# Reading a nanobody interface with ParE

Our target was the plasmid stabilization system protein ParE from Anaeroplasma. The site was a mostly helical surface, with a strand and a short loop contributing as well.

Target sequence: MHYKIEYSSIAENSLNEIYDYISNVLLGPRAAQIITLGIMSTINSLSELPKRNKLCDEIFLKNKNIRSTHFKNFKILYYIDDNSSTITIVNIFYSKRNINIVII

Starting nanobody: QVQLVESGGGLVRPGGSLRLSCAASGSVFYINDMGWYRQAPGKQRELVARINFNGDAEYADSVKGRFTISRDNAKNAVYLQMNSLKPEDTAVYYCNAEVGLRVRRDYWGQGTQVTVSS

Modelled complex:
């Protein structure tokens, strides 16, 4: 089945922050482009088999049926709405951070 | 701001080939769909080919089998290989990019002239 991909405002802001940090703070605009492209490619791959990734272990995320995947050290949280055939990207963050801090 | 710059247009004889190129530049790098539209004098602008982020393409019936769209996401670029050109392919070809993750906006190039004439 083919699912639509939608980004939450938090996920969009997180992706912009990831780009800006790598590009402007780490002075690596090419690396920023490569990283964000990899994240977006990973997200777009969810349209085919979105249920392959497990639910998050954290109880408050599991109760909301939030799943995770990753690209390098970046974790991608999403949920699936089968009624609308839509995947919503909830957040994107560097995986070495405490997940409870980076989620709404 | 996103800027689209087309190239590759020109004059060609029937049966000939051209390759159009379009690159996006600016501060926004999240480009969803990209495509090519064309407009002949006195006619409405029409879709020629469109390609999504994953590389899935769609074509107008009039160009299927003759035109091939492709994209390079690392360069924010889209290409149109036009083979077996016909006089009815004569038009201004416009690059289009749909930009944004949540609120999506279309950006357009200035257009490049393609003329197929003996």
């Amino acid at each position: 089945m083919h699912y639509k991909i939608e980004y939450s405002s938090i996920a969009e802001n997180s992706l912009n922050e990831i780009y800006d940090y790598i590009s402007n703070v780490l002075l690596g605009p090419r690396a920023a482009q490569i990283i964000t492209l990899g994240i977006m490619s990973t997200i777009n791959s969810l349209s085919e088999l979105p249920k392959r990734n497990k639910l998050c272990d954290e109880i408050f995320l599991k109760n909301k049926n939030i799943r995770s995947t990753h690209f390098k050290n970046f974790k991608i949280l999403y949920y699936i709405d089968d009624n609308s055939s839509t995947i919503t990207i909830v957040n994107i963050f560097y995986s070495k951070r405490n997940i409870n801090i980076v989620i709404i | 701001q996103v800027q689209l710059v087309e190239s590759g247009g020109g004059l060609v004889r029937p049966g000939g080939s051209l390759r159009l190129s379009c690159a996006a530049s600016g501060s926004v790098f999240y480009i969803n769909d990209m495509g090519w539209y064309r407009q002949a004098p006195g006619k409405q602008r029409e879709l020629v080919a469109r390609i999504n982020f994953n590389g899935d393409a769609e074509y107008a019936d009039s160009v299927k089998g003759r035109f091939t769209i492709s994209r390079d996401n690392a360069k924010n670029a889209v290409y149109l290989q036009m083979n077996s050109l016909k006089p009815e392919d004569t038009a201004v070809y416009y690059c289009n990019a749909e930009v944004g993750l949540r609120v999506r906006r279309d950006y357009w190039g200035q257009g490049t002239q393609v003329t197929v004439s003996s």

Every structure and outcome here was computed, and none was measured. Residues were numbered sequentially along each chain, with no antibody numbering scheme.

In the starting model, the binder's Phe29 and Tyr30 in CDR1 met target Leu15, Asn16, Tyr19 and Met40. Phe53 in CDR2 lay on the target helix around Met40, while Leu101 and Arg102 in CDR3 covered target Tyr7 and Glu12. Each step mutated the running best.

## 1. F53I

With F53I in CDR2, predicted affinity increased greatly, and this design became the running best. The phenylalanine had rested against target Leu37, Met40, Ser41 and Asn44, and isoleucine kept Met40 and Asn44. Binder Asn54 gained a hydrogen bond to target Ser41, and binder Leu101 reached target Leu15. The smaller hydrophobic side chain may have let the loops settle closer.

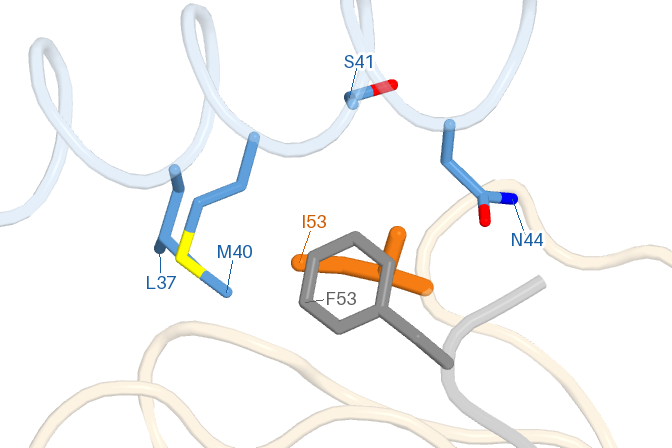
F53I beside target Leu37, Met40, Ser41 and Asn44, with the old side chain gray, the new one orange and target residues blue. Here and below, any dashes link polar atoms that lie close in one sampled model; the discussion ignores those that don't recur across predictions.

## 2. N52T

N52T in CDR2 was predicted to be strongly deleterious. Binder Asn52 had only grazed target Asn44, yet the variant could not be placed reliably. So faint a contact did not explain the loss; perhaps asparagine supported the loop's shape.

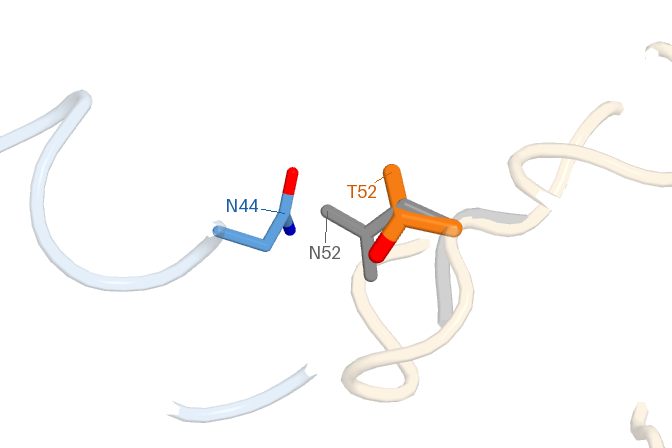
N52T, overlaid on the earlier pose, near target Asn44.

## 3. R104F

Predicted binding was reduced by R104F in CDR3. Arginine had brushed target Ile5 and Tyr7, whereas phenylalanine found no lasting partner. Binder Arg102 traded its backbone hydrogen bond to target Glu12 for a salt bridge, and binder Ala74 lost its backbone hydrogen bond to target Gln33, suggesting a less favorable seating.

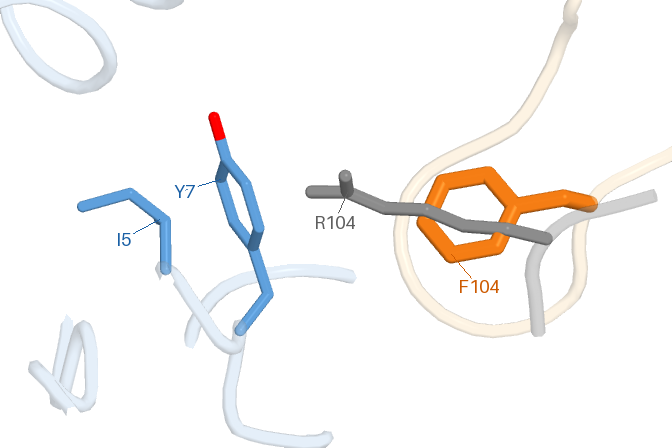
R104F with target Ile5 and Tyr7.

## 4. I31V/R102T

The modelled interface deteriorated sharply with I31V/R102T, leaving no dependable pose. Binder Ile31 had scarcely reached target Met40, but binder Arg102 had lain along target Tyr7, Ser8, Ser9 and Glu12, hydrogen bonding to the Tyr7 backbone. Threonine was probably too short to do likewise, although the two mutations were not separated.

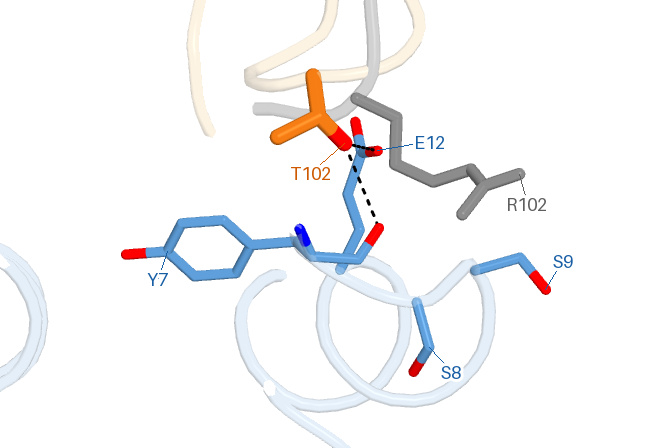
R102T with target Tyr7, Ser8, Ser9 and Glu12.

## 5. N32Q/N54S

For N32Q/N54S, predicted affinity decreased steeply. Binder position 32 stayed in marginal contact with target Met40. Binder Asn54 had hydrogen bonded to both the backbone and side chain of target Ser41, while the shorter serine bonded to target Asn44 instead. Losing Ser41 was a plausible cause, but N32Q may have contributed.

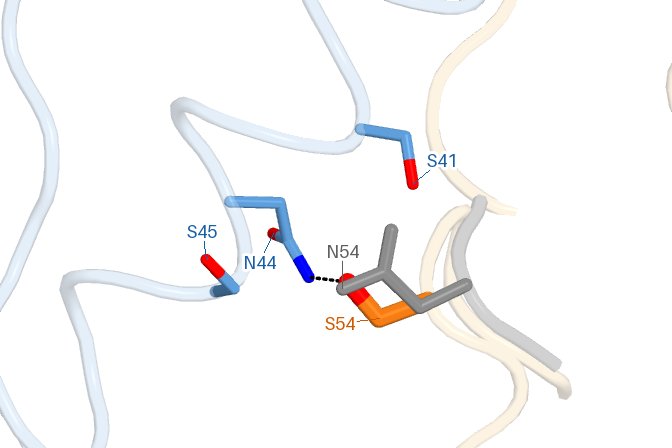
N54S with target Ser41, Asn44 and Ser45.

## 6. F29R

F29R in CDR1 was predicted to be beneficial, and it joined F53I in the running best. Phenylalanine had simply leaned on target Tyr19. Arginine preserved that contact and added a hydrogen bond to target Asn16 and a salt bridge with target Asp20. Its long stem and charged tip apparently suited a patch with an aromatic ring beside an acid. Binder Tyr30 also picked up a hydrogen bond to the target's Leu15 backbone.

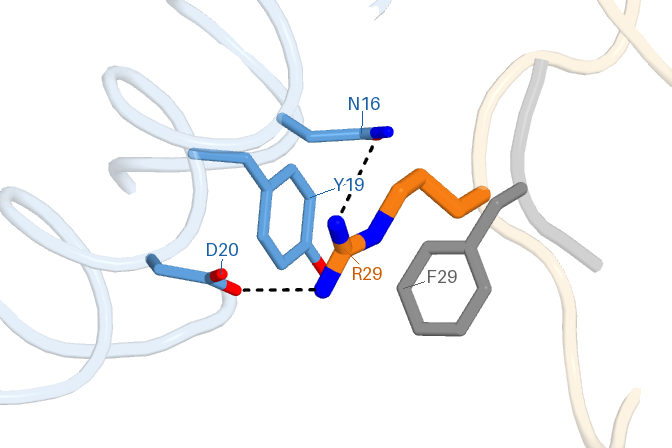
F29R with target Asn16, Tyr19 and Asp20.

## 7. N52L

After N52L, predicted binding was reduced. Like asparagine, leucine only skimmed target Asn44, but the neighboring binder Asn54 lost its hydrogen bonds and packing with target Ser41. New contacts from binder Val28 to target Gln33 and binder Ala74 to target Ile34 seemingly could not compensate. Position 52 again appeared to act indirectly, through its loop.

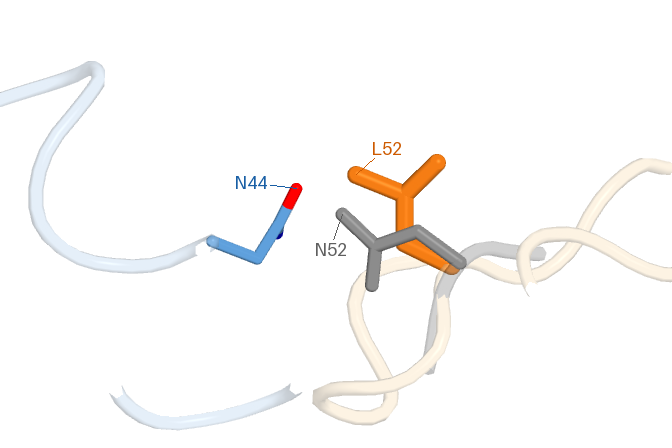
N52L with target Asn44.

## 8. N32L/L101F

The pair N32L/L101F was predicted to be highly deleterious. Binder position 32 still hardly met target Met40, and binder Phe101 touched the same target residues as leucine had: Tyr7, Glu12, Leu15 and Met40. However, binder Arg102 lost its hydrogen bonds with target Tyr7 and Glu12. The bulkier ring may have displaced its neighbor, though neither mutation was tested alone.

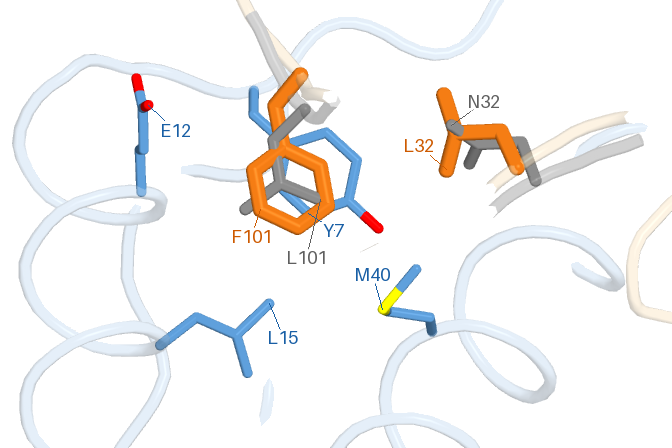
N32L/L101F with target Tyr7, Glu12, Leu15 and Met40.

## 9. N54A

Predicted affinity decreased greatly with N54A, and no convincing pose emerged. Alanine lacked the amide with which asparagine had hydrogen bonded to target Ser41, supporting the idea that this polar contact anchored CDR2.

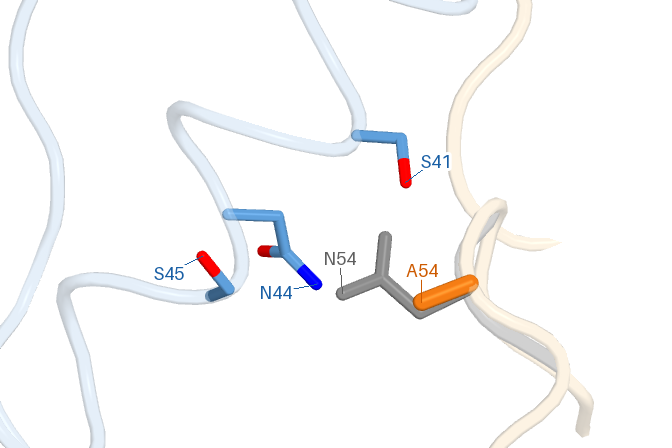
N54A, overlaid on the earlier pose, near target Ser41, Asn44 and Ser45.

## 10. Y30E/L101F

With Y30E/L101F, the modelled interface deteriorated markedly. Binder Tyr30 had nestled against target Leu15 and Met40 and hydrogen bonded to Leu15 and Asn16; glutamate merely grazed Asn16. Hydrogen bonds also disappeared between binder Arg29 and target Asn16, and between the binder framework and target Gln33. Binder Phe101 retained leucine's partners. A charge probably suited the hydrophobic patch poorly, but L101F could have shared the blame.

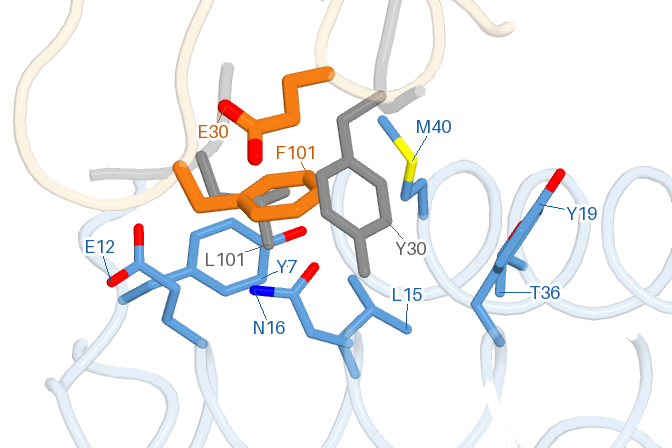
Y30E/L101F with target Tyr7, Glu12, Leu15, Asn16, Tyr19, Thr36 and Met40.

## 11. R29I

R29I left predicted binding much reduced and the binder's placement uncertain. Isoleucine could reproduce neither arginine's hydrogen bond to target Asn16 nor its salt bridge with target Asp20. Since phenylalanine had held a pose without these, the short, branched side chain may also have fitted target Tyr19 poorly.

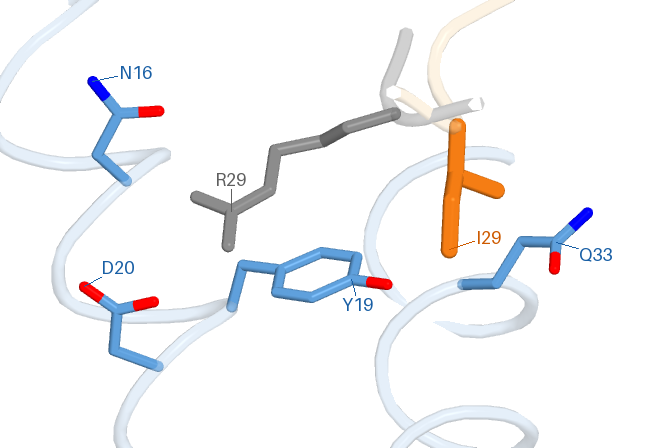
R29I, overlaid on the earlier pose, near target Asn16, Tyr19, Asp20 and Gln33.

## 12. N54D

N54D was predicted to be severely deleterious, giving no trustworthy pose. Aspartate matched asparagine in size but brought a negative charge and no side-chain hydrogen bond donor. Alongside the serine and alanine variants, this suggested that target Ser41 called for the amide itself.

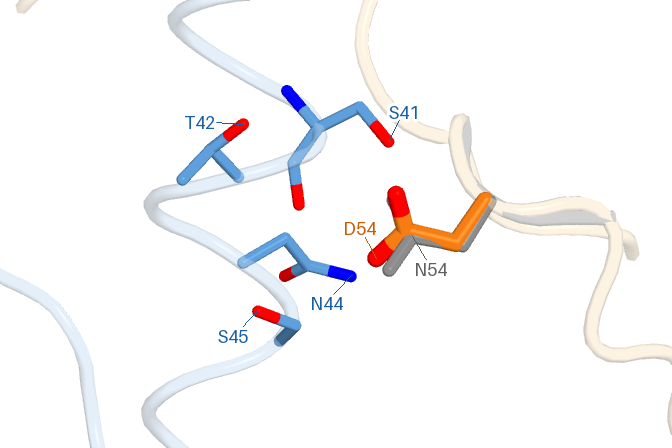
N54D, overlaid on the earlier pose, near target Ser41, Thr42, Asn44 and Ser45.

## 13. Y30F/D56N

The modelled interface improved with Y30F/D56N, and both mutations entered the running best. Binder Phe30 gave up tyrosine's hydrogen bonds but sat against target Leu15, Asn16, Tyr19, Thr36 and Met40, while binder Ala74 gained contact with target Ile34. The ring thus seemed to matter more than the hydroxyl. Binder position 56 had no stable target contact before or after, but removing its charge may also have helped.

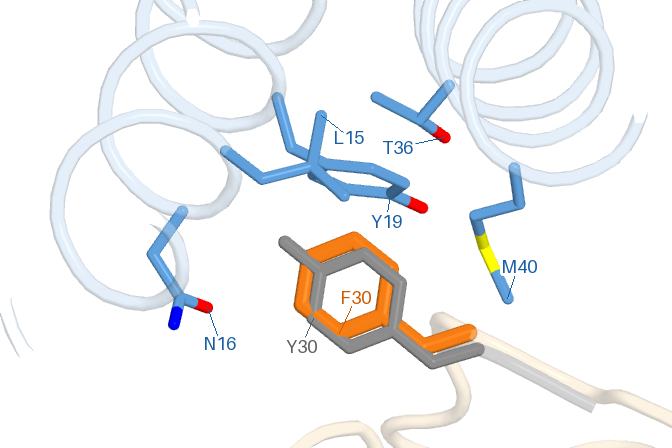
Y30F with target Leu15, Asn16, Tyr19, Thr36 and Met40.

## 14. R29S/I53F

Under R29S/I53F, predicted affinity decreased sharply, and the complex could not be modelled with confidence. Serine removed the arginine that had engaged target Asn16, Tyr19 and Asp20. Binder Ile53, by now touching target Leu37, Met40, Ser41 and Asn44, reverted to the larger ring. Both mutations undid earlier gains, so both probably contributed.

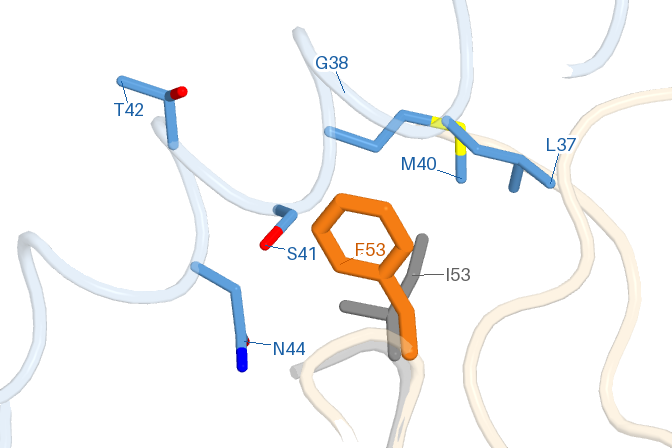
I53F, overlaid on the earlier pose, near target Leu37, Met40, Ser41 and Asn44.

## 15. L101Y

Predicted binding was greatly reduced by L101Y. Tyrosine added hydrogen bonds to the target's Glu12 backbone and Asn16 but lost leucine's contact with target Met40. Elsewhere, binder Asn54 lost a hydrogen bond to target Asn44, and binder Ala74 and Arg102 parted from target Ile34 and Ser8, respectively. The new polar bonds apparently did not repay a poorer overall fit.

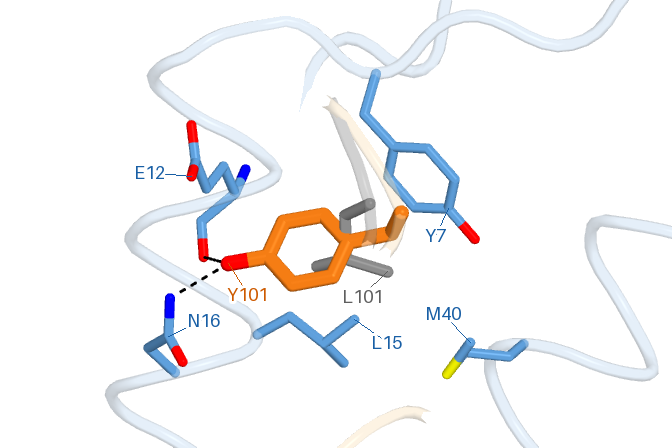
L101Y with target Tyr7, Glu12, Leu15, Asn16 and Met40.

## 16. F30E

F30E was predicted to be strongly deleterious, with no reliable pose. It replaced the ring lying among target Leu15, Tyr19, Thr36 and Met40 with a carboxylate, which was probably costly to bury. Unlike step 10, this isolated the effect of glutamate.

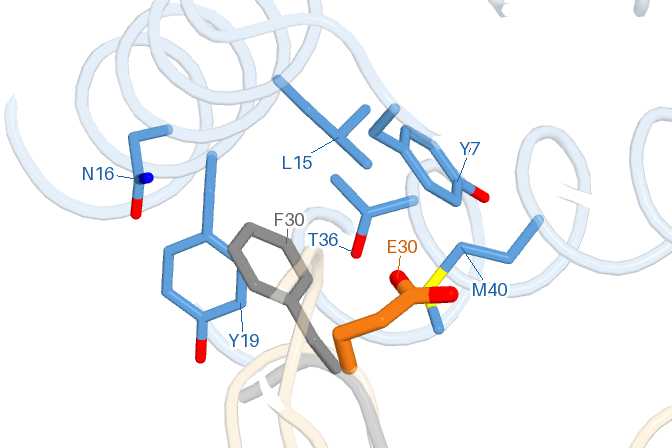
F30E, overlaid on the earlier pose, near target Leu15, Asn16, Tyr19, Thr36 and Met40.

## What the target favored

The overall best came from step 13 and carried F29R/Y30F/F53I/D56N. Its predicted binding was greatly improved over the start, and its interface was modelled with confidence.

Final nanobody: QVQLVESGGGLVRPGGSLRLSCAASGSVRFINDMGWYRQAPGKQRELVARININGNAEYADSVKGRFTISRDNAKNAVYLQMNSLKPEDTAVYYCNAEVGLRVRRDYWGQGTQVTVSS

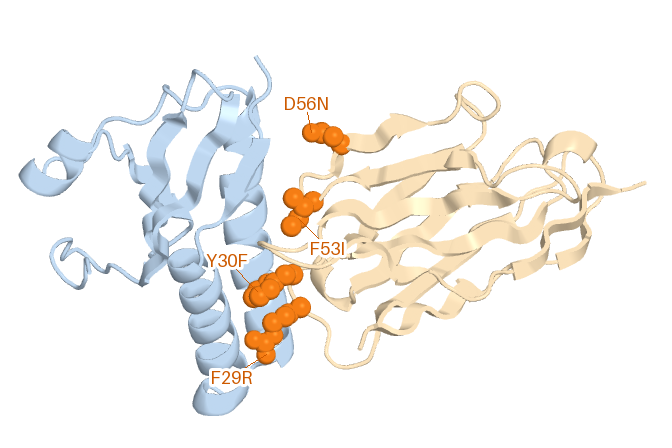
The whole final complex, with the target pale blue, the binder pale orange and side chains that differ from the start as orange spheres.

The predictions favored a hydrophobic center around target Met40, made from an aromatic ring at binder position 30 and aliphatic side chains at 53 and 101: phenylalanine, isoleucine and leucine, respectively. Around it they favored specific polar partners, with binder Arg29 facing target Asn16 and Asp20, binder Asn54 facing target Ser41 and Asn44, and binder Arg102 running along target Tyr7, Ser8, Ser9 and Glu12. The binder's framework residues Asn73, Ala74 and Asn76 added contacts with target Arg30, Gln33, Ile34 and Leu37.

On the binder, the predictions disfavored acids at 30 and 54, loss of the amide at 54, isoleucine at 29, and aromatic rings at 53 and 101. They also favored keeping binder Asn52 and Arg104, where the replacements tried lowered predicted affinity even though the original residues had hardly met the target.